A two-helix minibinder for a bacterial single-stranded DNA-binding protein

How does a small protein grip a surface that is partly oily and partly charged? The site on our target, a single-stranded DNA-binding protein from a Bacteroidota bacterium, combined an aromatic-rich helix with polar strands and charged loops. A binder had to cover the rings without leaving polar groups stranded away from water. All structures and binding effects described here were computed, and none were measured.

The target sequence: MRGVNKVILMGNVGSDPEIQTLEGGIKLAKFRLATTEGIKDKNGNRITEWHNIVAWRFLGEFCLKYVHKGDLVFIEGRLRTHSWNDANNNKHYKTEVIADTVNIHSKKESPRNNSETSITASVEAPVEPGSSDQSDDLPF

The starting binder, 78 residues long: GSGGLSMAEFEKMQDEMFLRFIANMQRKNKAMLEALEGLEDEEYERKKAEKDAEDDAEFRRFMAEMERRRAAFEAAQQ

Its first helix lay against target Phe58, Phe62 and Tyr66, while its second met Arg2, Arg57, Phe58 and Glu61. Each round changed the best binder so far, the template, and was judged against it.

We began with Gln26Thr and Leu39Tyr. Binder Gln26 had rested on target Leu59 and Thr101 and hydrogen-bonded to the Val102 backbone; Leu39 had only grazed Arg2. The pair scored below the template. The binder shifted, Thr26 met target Ala121 and Ser122, and Tyr39 found no lasting partner. Threonine was probably too short to reach Val102.

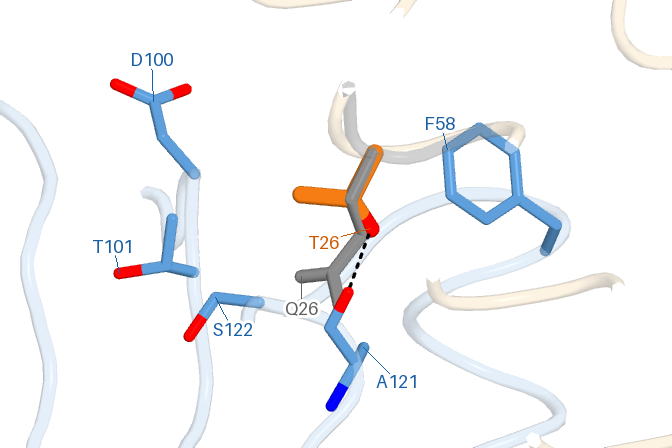
Gln26Thr near target Thr101, Ala121 and Ser122, with the old side chain gray, the new one orange and target residues blue. Here and below, any dashes link polar atoms that lie close in one sampled model; the discussion ignores those that don't recur across predictions.

Round two combined Phe18Met and Asp52Gly. Binder Phe18 had contacted target Phe62 and Tyr66, and Asp52 had formed a salt bridge with Arg57. This variant was a poorer predicted binder. In a different pose, Met18 retained only Tyr66 and Gly52 hardly reached Arg57. Either the missing ring or the missing charge could have been responsible.

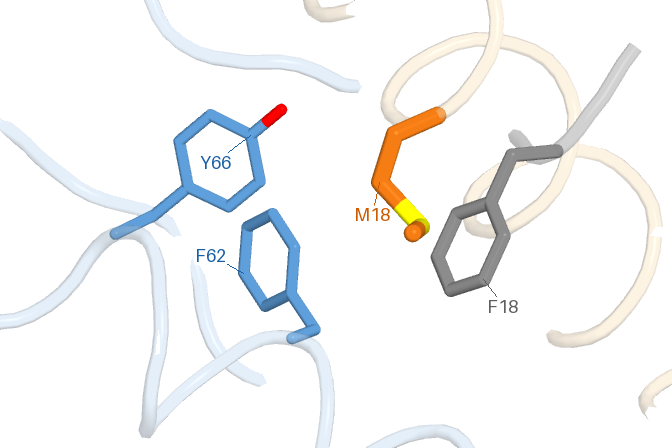
Phe18Met beside target Phe62 and Tyr66.

Gln26Val, made alone, replaced the binder's link to target Leu59, Thr101 and Val102. It was predicted to destabilize the complex. The binder moved and Val26 settled against target Ser122; binder Asp15 gained a salt bridge to Lys65, while Leu33 left Asp100. Valine's side chain cannot hydrogen-bond, which likely mattered beside an available backbone group.

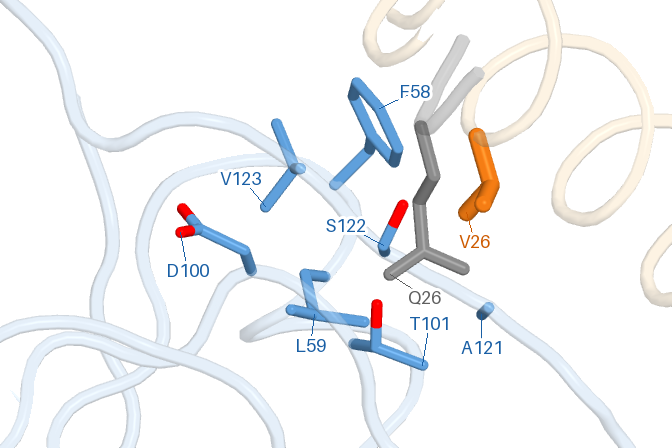
Gln26Val with target Leu59, Thr101 and Ser122.

Leu19Ile altered a binder side chain that lay on target Phe62 and Tyr66. The variant scored about level with the template, which we kept. With a shift in pose, Ile19 traded Phe62 for target Ile119, and binder Gln26 added a hydrogen bond to Asn103. Gains and losses apparently balanced.

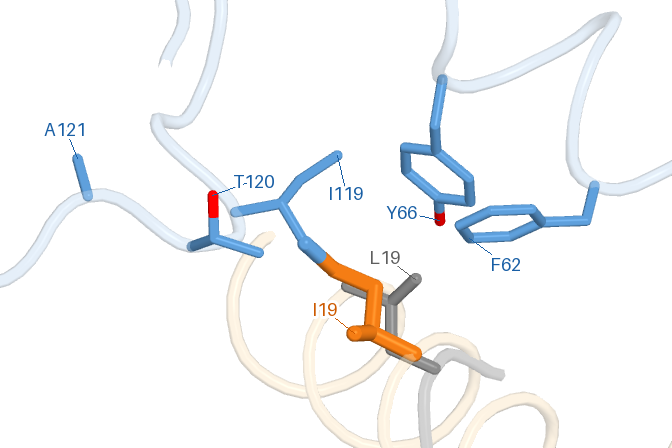
Leu19Ile among target Phe62, Tyr66 and Ile119.

Round five brought Lys12Trp, Gln26Leu and Phe59Met. Binder Lys12 had brushed target Ile119 and Thr120, Gln26 had bonded to Val102, and Phe59 had leaned on Phe58 and Glu61. By the model, this design was far less likely to bind. It could not be placed reliably, so there were no contacts to identify a culprit.

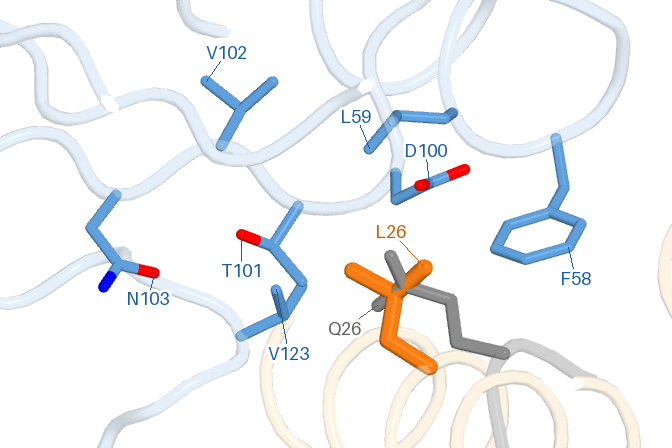
Gln26Leu near target Leu59, Thr101 and Val102.

Next came Lys12Thr and Ile22Asp. Binder Lys12 had been at the fringe, whereas Ile22 had sat against target Phe58 and Phe62. The result scored far below the template, and no trustworthy pose emerged. Burying a carboxylate against aromatic rings is costly, making Asp22 the likelier cause, though it was not tested alone.

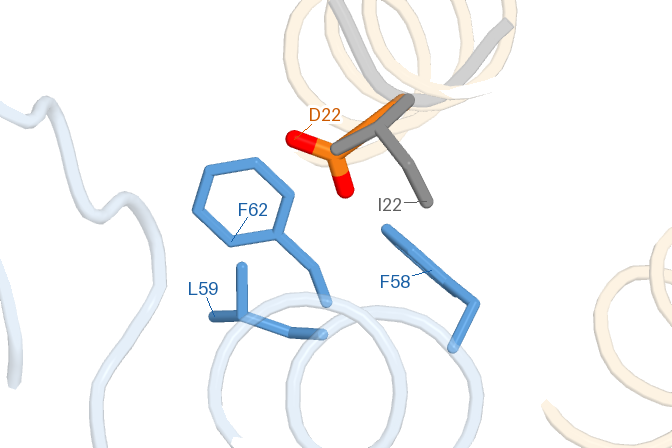
Ile22Asp by target Phe58, Leu59 and Phe62.

Leu19Phe put a ring where the binder's leucine had touched target Phe62 and Tyr66. This change was predicted to stabilize the complex, and it entered the template. Phe19 kept both neighbors and also reached target Ile104, suggesting that it filled space leucine had left open. As the pose adjusted, the backbone of binder Glu37 hydrogen-bonded to Arg2, and Leu33 lost Asp100.

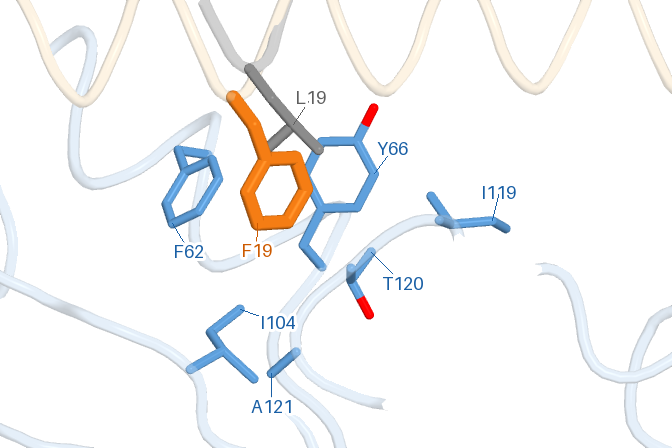
Leu19Phe among target Phe62, Tyr66 and Ile104.

In round eight, Phe59Ile replaced the binder ring lying against target Phe58 and Glu61. The variant was a much poorer predicted binder, and its position on the target was uncertain. Contacts offered no explanation, but isoleucine branches close to the backbone and may have fitted this spot badly.

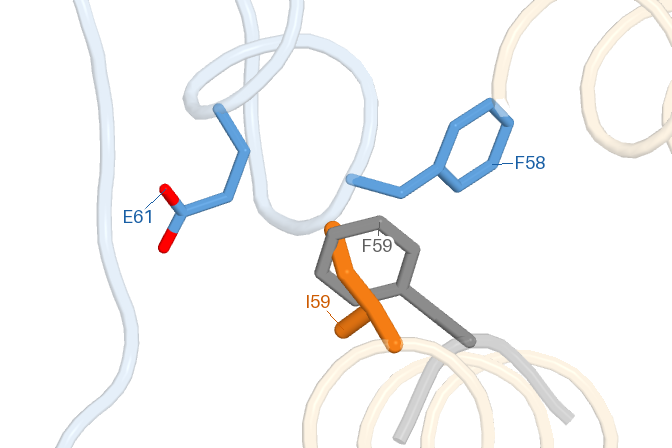
Phe59Ile beside target Phe58 and Glu61.

We then tried Asp52His with Phe59Tyr. In the template, binder Asp52 had rested on target Arg57, and Phe59 on Phe58 and Glu61. Together they made binding less likely, by the model. Those contacts all survived, and Tyr59 even hydrogen-bonded to Glu61. Perhaps removing a negative charge beside the arginine outweighed that bond.

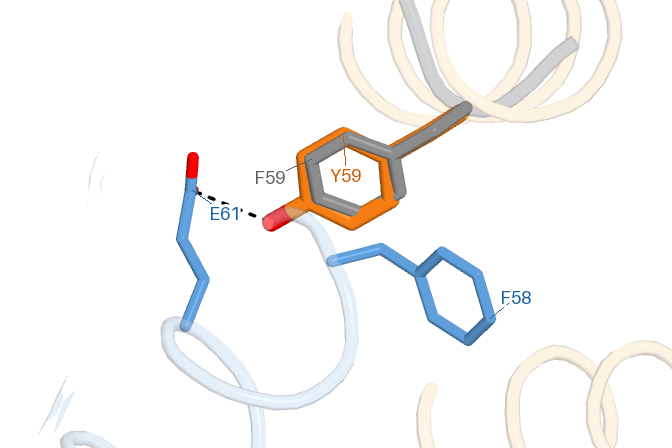
Phe59Tyr beside target Phe58 and Glu61.

Gln26Glu exchanged an amide for an acid where the binder touched target Thr101 and bonded to the Val102 backbone. It scored below the template. Glu26 showed the same contacts, so they did not explain the difference. A charge may have been unwelcome in this sheltered spot near target Asp100.

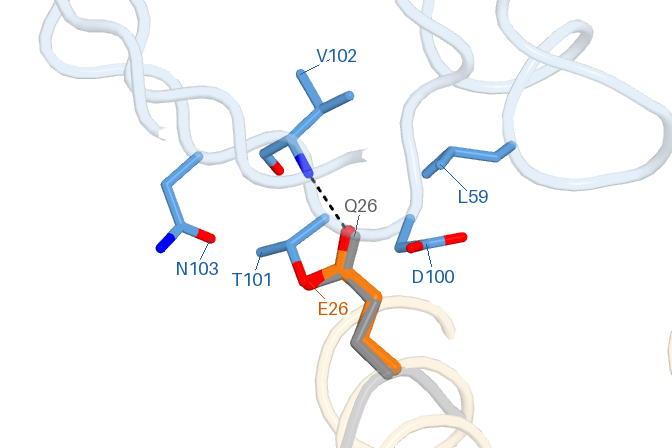
Gln26Glu near target Asp100, Thr101 and Val102.

Round eleven joined Ile22Met, Met25Leu and Glu40Pro. Binder Ile22 had contacted target Phe58 and Phe62, Met25 had contacted Phe58, and Glu40 had skimmed Arg2. The trio was predicted to destabilize the complex greatly. Met22 and Leu25 kept the aromatic contacts, and Met22 added target Leu59, but the pose moved and both Pro40 and binder Glu37 lost Arg2. Proline may have distorted the loop between the helices, though the other changes could have contributed.

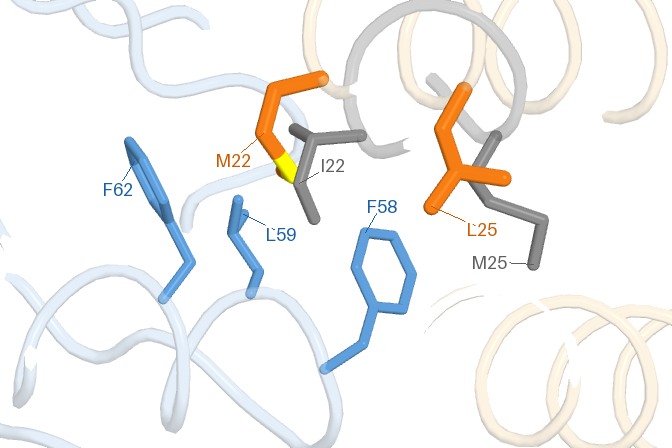
Ile22Met and Met25Leu against target Phe58, Leu59 and Phe62.

Asp55Ser and Phe59Leu altered two binder residues on target Phe58, the latter also touching Glu61. This pair scored far below the template. Ser55 had no stable contact, and Leu59 held only Phe58. The second helix probably covered too little of this patch.

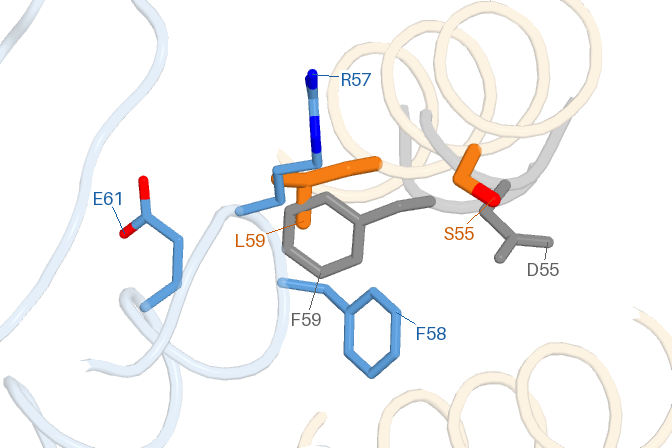
Phe59Leu and Asp55Ser near target Arg57, Phe58 and Glu61.

Lys30Tyr, Leu36Arg and Tyr44Phe followed. Binder Lys30 had formed a salt bridge with target Glu76, Leu36 had lacked a regular partner, and Tyr44 had just reached Arg2. The design was a poorer predicted binder. None of the new side chains engaged the target consistently, and the bond from binder Glu37 to Arg2 disappeared. Losing these polar links was a plausible cause.

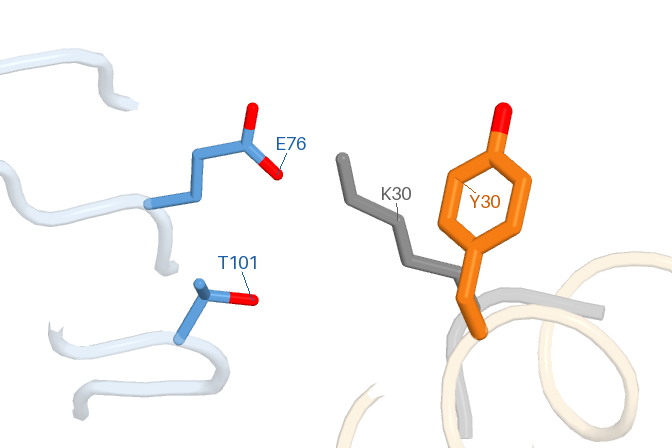
Lys30Tyr near target Glu76 and Thr101.

Round fourteen paired Phe18Tyr with Arg60His. Binder Phe18 had lain against target Phe62, Lys65 and Tyr66, while Arg60 had made no persistent contact. The variant was more likely to bind, by the model, and both changes were carried forward. Tyr18 kept the same neighbors, His60 stayed clear, and binder Gln26 gained a hydrogen bond to target Asn103. That bond had also appeared in round four without benefit, so the contacts left the gain largely unexplained.

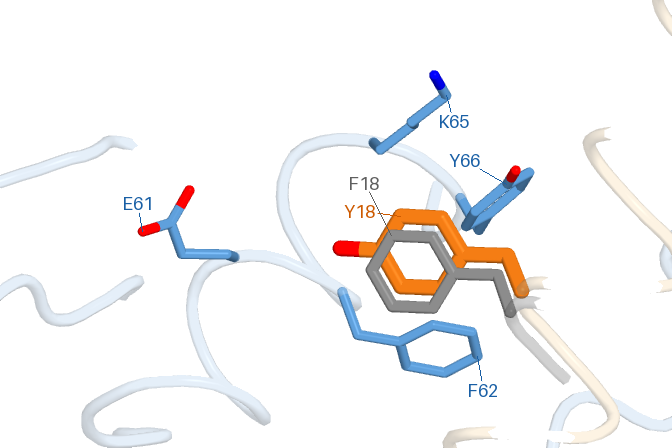
Phe18Tyr among target Phe62, Lys65 and Tyr66.

Then came Asn24Tyr and Asp55Phe. Binder Asn24 had not engaged the target, and Asp55 had rested on target Phe58. The combination was far less likely to bind, by the model. Tyr24 found no partner and Phe55 scarcely met Phe58. The pose shifted, pulling binder Tyr18 off Lys65 and Ile22 off Phe58. The added bulk may have pushed the first helix out of place.

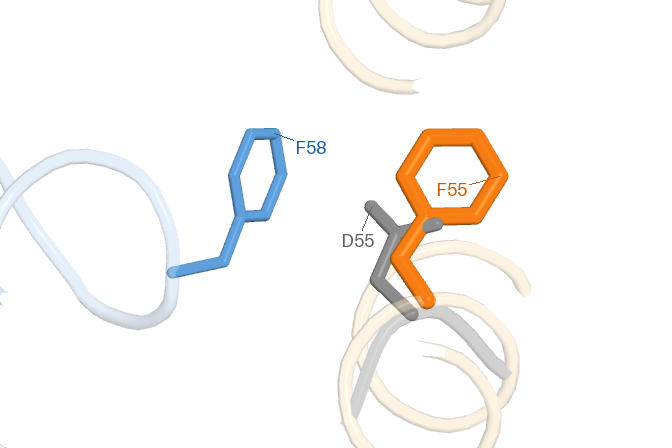
Asp55Phe beside target Phe58.

Round sixteen combined Met17Arg, Phe59Asn and Glu65Arg. Binder Met17 and Glu65 had lacked stable partners, while Phe59 had touched target Phe58 and Glu61. This design scored above the template and replaced it. In a shifted pose, Asn59 stayed on Phe58 and hydrogen-bonded to Glu61. Arg17 formed a salt bridge with target Asp136 and bonded to the Phe140 backbone, and Arg65 paired with Asp133. Binder Leu5 and Phe10 now met target Phe140, and Met13 met Leu138. The arginines may have drawn in the target's acidic tail, although no change was tested separately.

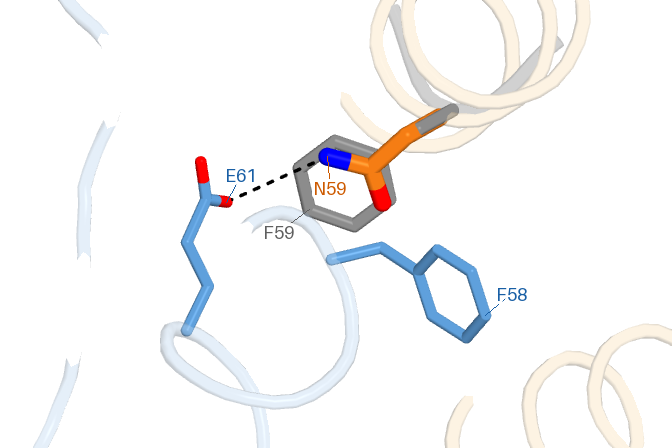
Phe59Asn beside target Phe58 and Glu61.

That design was the best overall, a far better predicted binder than the start, with a confidently modelled interface. It carried Met17Arg, Phe18Tyr, Leu19Phe, Phe59Asn, Arg60His and Glu65Arg.

Its sequence: GSGGLSMAEFEKMQDERYFRFIANMQRKNKAMLEALEGLEDEEYERKKAEKDAEDDAENHRFMARMERRRAAFEAAQQ

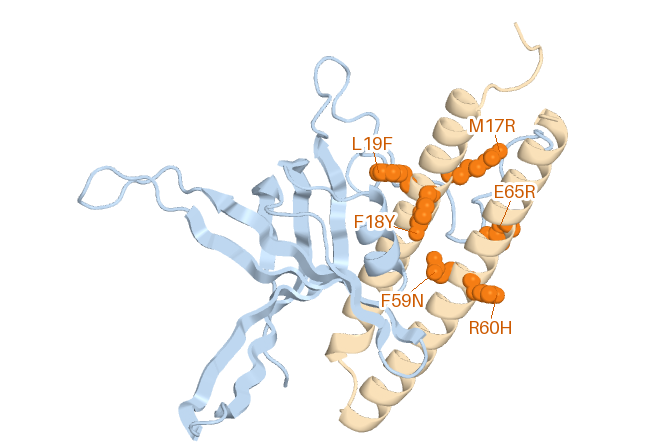
The whole final complex, with the target pale blue, the binder pale orange and side chains that differ from the start as orange spheres.

So what did this target want? The predictions favored a hydrophobic core over target Phe58, Phe62 and Tyr66, built from rings at binder positions 18 and 19, with Ile22 and Met25 alongside. Phe19 was the one improvement shown in isolation. Beside that core, they favored neutral glutamine at binder position 26, reaching the target's Val102 backbone; valine and glutamate each did worse.

Around the rim, the favored designs matched charges: binder Lys30 with target Glu76, Asp52 with Arg57 and, in the best design, Arg17 and Arg65 with the acidic tail. They kept aspartate at binder position 55 and had phenylalanine or, alongside those arginines, asparagine at 59. The predictions argued against isoleucine at 59 and, less firmly because the changes came in groups, against other aliphatic residues there, an acid at 22, serine or phenylalanine at 55, and proline in the connecting loop.